The target was a DUF4142 domain-containing protein from the Telluria group.

Target sequence: MKMKFCGAVLALVTATASYAQSVNKGDQQILKELAQANMAEVAAGEIALQKSESADVKKFAQQMVDDHTKGLQAVQNVARAKNVTLPMEPDARHKQMAEHLNTLSGAAFDKAYLADAGVKDHKAAHAKVAEAQKKATDPDVKALAAELQPTIDKHLQTVQGLASGKQ

Starting minibinder: SPEVDALRAKIASSQAKIAVLKKKVAPLEVRLAKLEAQYAGRGHKSPRLKAQIEKVEGQINKLVTRVIDYRFERFQTKIFLRKVIKALQ

All the structures and binding outcomes below were computed, and none was measured.

Round 1 combined E29→H in the binder's first helix with E57→M and R82→V in its second. Affinity was estimated to be far lower than that of the parent, meaning the best design so far. R82 had rested against target Q62 and formed a salt bridge with target D66, whereas the short, uncharged valine kept no lasting contact. H29 only grazed target T85, and M57 reached target N83. The binder shifted, breaking the bridge from its D69 to target R80. The lost charge pairs probably hurt, though no single mutation could be blamed.

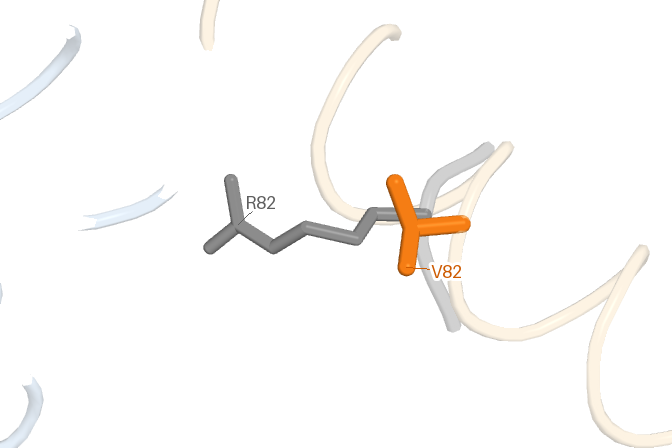
R82→V, with the old side chain gray and the new one orange; target residues, blue in close-ups, are too distant to appear here. Throughout, dashed lines are the polar contacts of just the one model drawn; the text counts only contacts that most of the models share.

Round 2 tried V64→L in the second helix, which was predicted to make binding much weaker. Valine had nestled against target T85 and M88. With leucine, the binder sat differently and this side chain met target K154 instead. The original spot may have had little room for a longer residue, even a hydrophobic one.

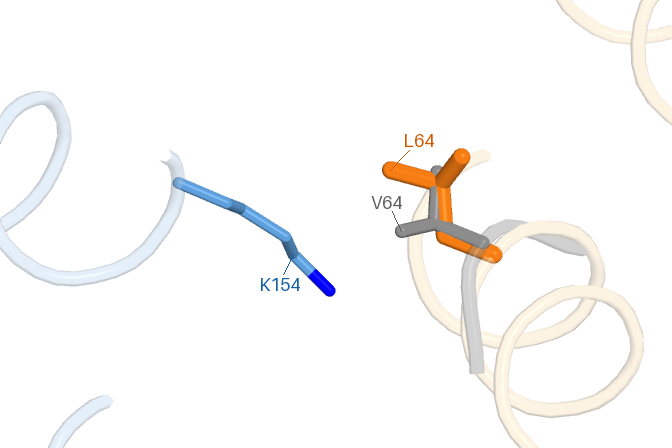
V64→L with target K154, the parent overlaid on the variant.

In round 3, the D69→L form performed far worse than the parent in the predictions. This second-helix aspartate had formed a salt bridge with target R80, and the variant could not be placed reliably on the target. Leucine has a similar shape but no charge, which suggested that the polar pairing helped anchor the binder.

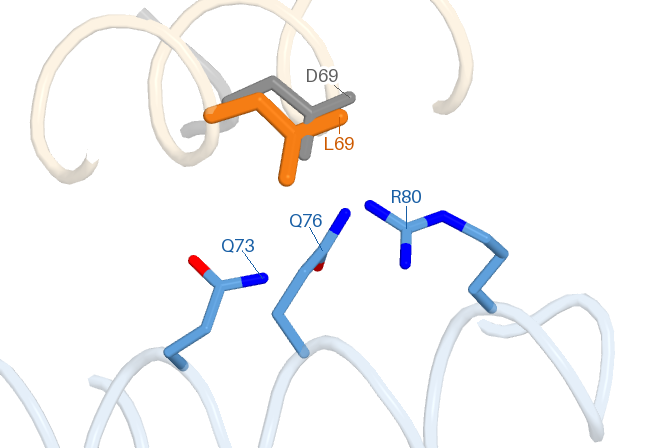
D69→L overlaid on the parent's pose, with target Q73, Q76 and R80.

For round 4's V25→S, N61→E and V64→K, the computed verdict was strongly unfavorable. Binder V25 and V64, one from each helix, had both covered target M88, while N61 hydrogen-bonded to target T85. Serine made no stable contact, and E61 and K64 met target K154 in a different arrangement, the glutamate through a salt bridge. Polar replacements plausibly spoiled the greasy patch around the methionine.

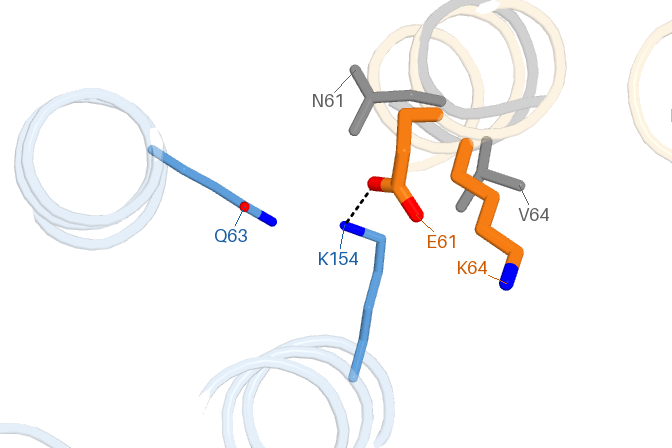
N61→E and V64→K with target Q63 and K154, the parent overlaid on the variant.

Round 5 brought in V25→L, T65→Y and F72→Y, and the modelled affinity trailed the parent's by a wide margin. L25 stayed against target M88, Y65 hydrogen-bonded to the backbone of target R80 and V84, and Y72 lay against target T69 rather than Q73. However, the binder moved, separating its I68 from target L86 and its K78 from target E46. Fitting the extra bulk may have cost more than the new bonds returned.

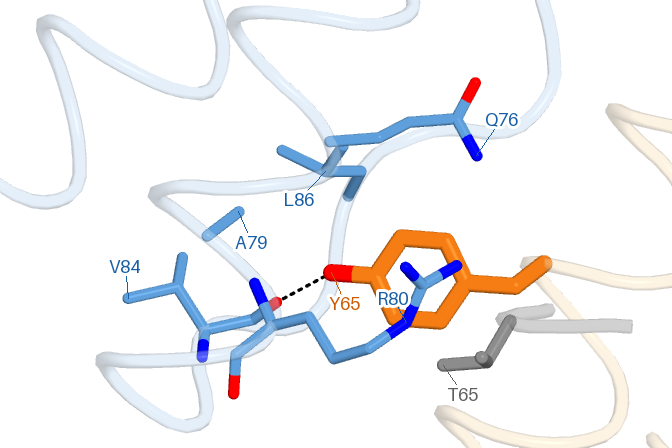
T65→Y among target Q76, A79, R80, V84 and L86.

Adding V25→A, I68→T and R82→M in round 6 was expected to weaken binding greatly. In the parent, V25 had touched target M88, I68 had leaned on target Q76 and L86, and R82 had paired with target D66. No dependable placement emerged for the variant. Trimming two hydrophobic side chains and removing a charge could have loosened several parts of the interface at once.

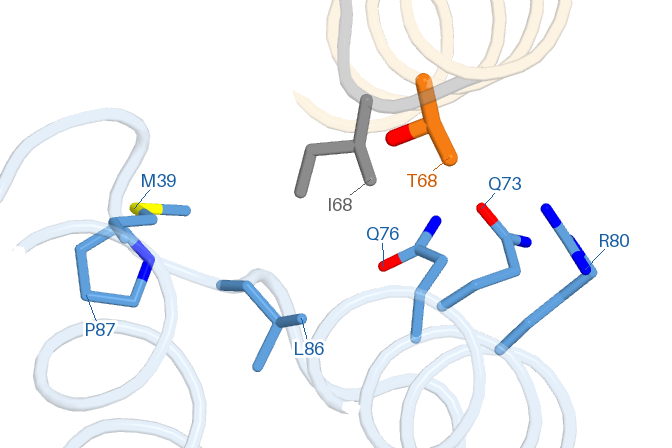
I68→T overlaid on the parent's pose, with target M39, Q73, Q76, R80, L86 and P87.

Round 7's variant, with E57→T, I68→L and R82→W, had an estimated affinity far below the parent's. T57 met target N83, and L68 kept target Q76 while exchanging L86 for M39. Tryptophan only brushed target L49 and K58, leaving nothing in place of arginine's salt bridge. The binder also slid, moving its F75 off target D66, T69 and K70 and onto E46. The missing arginine was a reasonable suspect, but it was not changed alone.

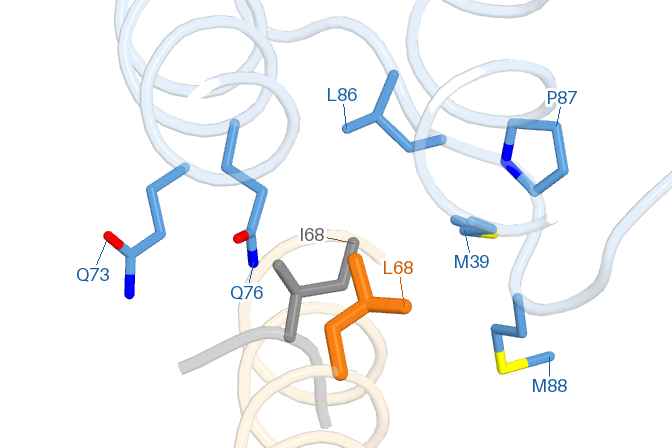
I68→L beside target M39, Q73, Q76, L86, P87 and M88.

The N61→L form in round 8 was predicted to perform far worse than the parent. Asparagine, on the second helix, had hydrogen-bonded to target T85. Leucine found no consistent partner, and the binder docked differently. The likely problem was giving up a contact that helped position the helix and getting nothing back. The starting design remained the parent.

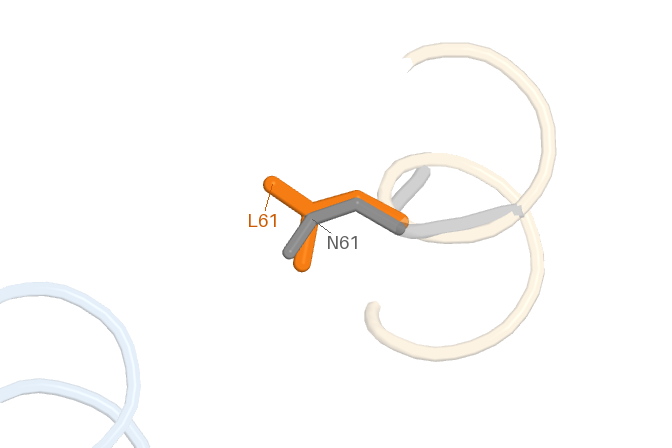
N61→L, the parent overlaid on the variant, with no target residue near enough to draw.

Round 9 tested R71→L in the second helix, and the computed verdict was strongly favorable. Arginine had only skimmed target M39, V42 and L72, and leucine made similarly light contact with target M39 and M88. More changed nearby: binder F75 left target D66 and K70 for V42 and L72, binder F72 gained target T69, and binder I68 lost target L86. Taking a long, charged side chain away from a hydrophobic patch probably let its neighbors settle better. This variant became the parent.

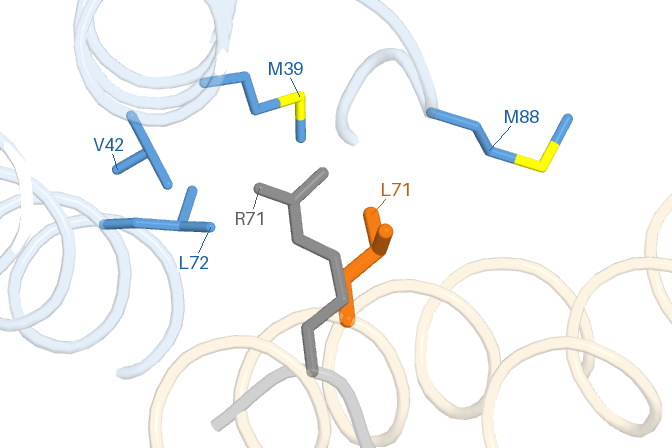
R71→L with target M39, V42, L72 and M88.

In round 10, the predicted affinity conferred by I68→P, I79→V and R82→I fell far short of the new parent's. Along the second helix, I68 had contacted target Q76, I79 had covered target V65, D66 and T69, and R82 had touched target L49 while hydrogen-bonding to Q62. The variant gave no trustworthy complex. Proline tends to disrupt helices, although shortening the other two side chains could also have contributed.

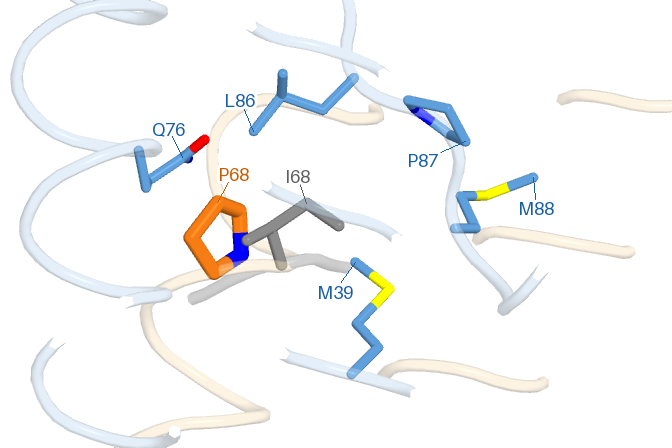
I68→P overlaid on the parent's pose, with target M39, Q76, L86, P87 and M88.

Round 11 combined N61→F, F72→I and R74→M, all in the second helix, and affinity was estimated to be higher than the parent's. F61 replaced the hydrogen bond to target T85 with broad packing across target R80, N83, V84 and T85. I72 kept target Q73 and traded T69 for target L72 and Q76, while position 74 made no lasting contact before or after. Binder T65 and D69 also gained hydrogen bonds to target Q76, and I68 reached target M88. A flat ring against the target's loop and a slimmer residue against its helix may both have helped, but their effects were not separated. All three mutations were carried forward with L71.

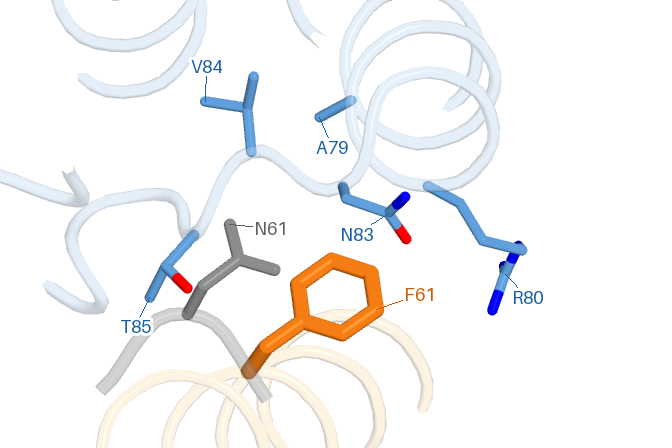
N61→F with target A79, R80, N83, V84 and T85.

Round 12 added Y39→W in the first helix, which was expected to leave binding about the same. Neither ring engaged the target consistently, so the larger aromatic surface presumably had nothing to work with. The parent was kept.

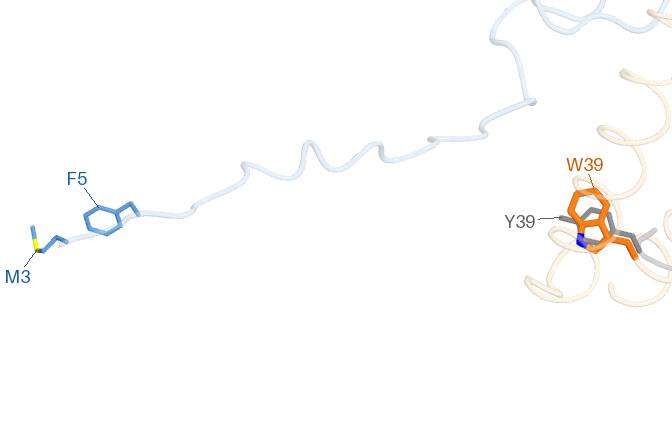
Y39→W with target M3 and F5.

In round 13, the H44→F form performed on a par with the parent in the predictions. This position lay in the binder's loop, where neither histidine nor phenylalanine held on to the target. That probably explained why extra hydrophobicity made little difference, and the mutation was not retained.

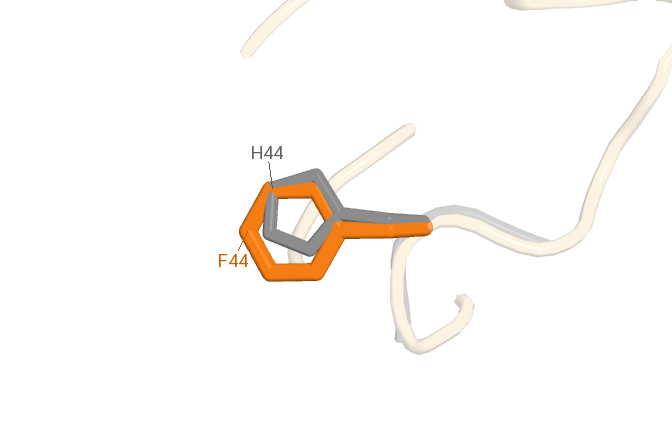
H44→F, the parent overlaid on the variant, with no target residue close enough to show.

For E36→Q, E54→Q and F61→Y in round 14, the predicted verdict was neutral. Binder positions 36 and 54, on the first and second helices, had no regular target partner with or without their charges. Y61 preserved the packing against target N83, V84 and T85 and hydrogen-bonded to the backbone of target R80. The ring appeared to be the useful feature, with no evident gain from the hydroxyl, and the parent stayed unchanged.

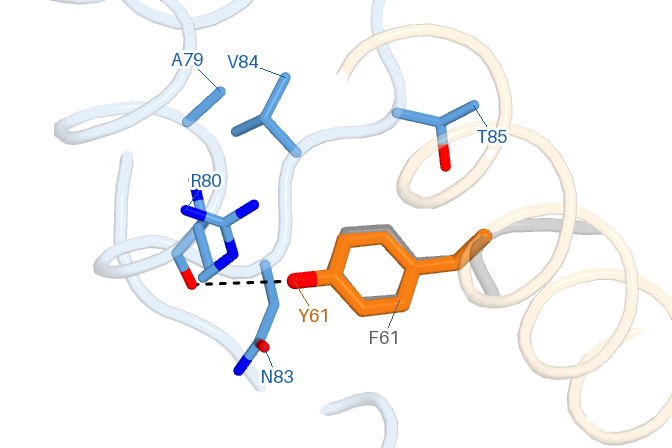
F61→Y beside target A79, R80, N83, V84 and T85.

Round 15 introduced Y39→L, I68→L and I72→L, and the modelled affinity roughly equalled the parent's. Binder position 39 stayed uninvolved. L68 added target L72 and L86 to its contacts with Q76 and M88, while the binder's new L72 touched the same target residues as isoleucine had. Both interface positions seemed to accept either aliphatic shape, at least in this combination, and none of the mutations was kept.

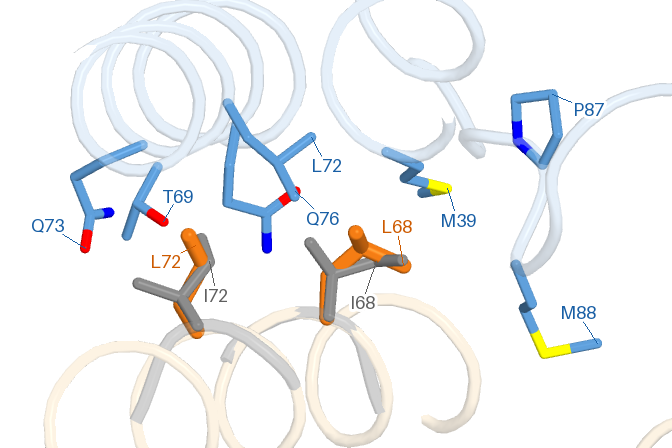
I68→L and I72→L with target M39, T69, L72, Q73, Q76, P87 and M88.

The best design overall was the round 11 variant, carrying N61→F, R71→L, F72→I and R74→M. It was predicted to bind far better than the start, with a confidently modelled interface.

Final sequence: SPEVDALRAKIASSQAKIAVLKKKVAPLEVRLAKLEAQYAGRGHKSPRLKAQIEKVEGQIFKLVTRVIDYLIEMFQTKIFLRKVIKALQ

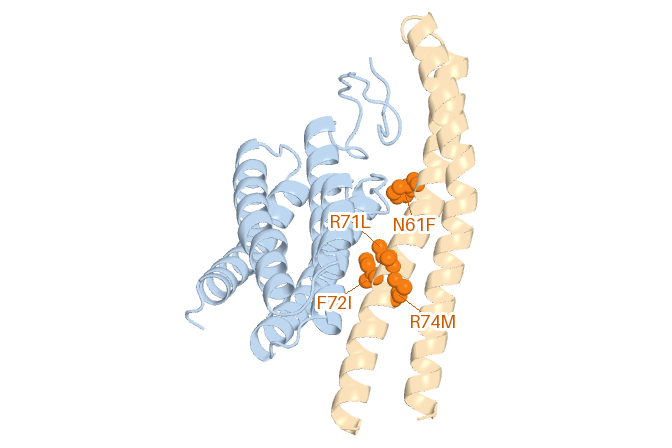
The final complex, with the target pale blue, the binder pale orange and the side chains that differ from the start as orange spheres.

Overall, the predictions favored a second helix with a hydrophobic face supported by charge pairs. The clearest gain came from leucine in place of arginine at binder position 71, beside target M39. The best-ranked designs also had phenylalanine or tyrosine at 61 against the target's N83–T85 loop, and isoleucine or leucine at 68 and 72 near target Q76. Binder F75 and I79 continued that face over target V42, L72, T69 and V65, while the compact binder valines at 25, 64 and 67 surrounded target M88.

The favored salt bridges joined binder D69 to target R80, binder K22 to target E89, and binder K78 and R82 to target E46. Single mutations argued against leucine at binder positions 61, 64 and 69. Evidence from combinations argued more tentatively against replacing R82, putting polar residues at 25 and 64, adding tyrosines at 65 and 72, or placing proline in the binding helix. Changes at binder positions 36, 39, 44 and 54, outside the interface, offered no predicted advantage.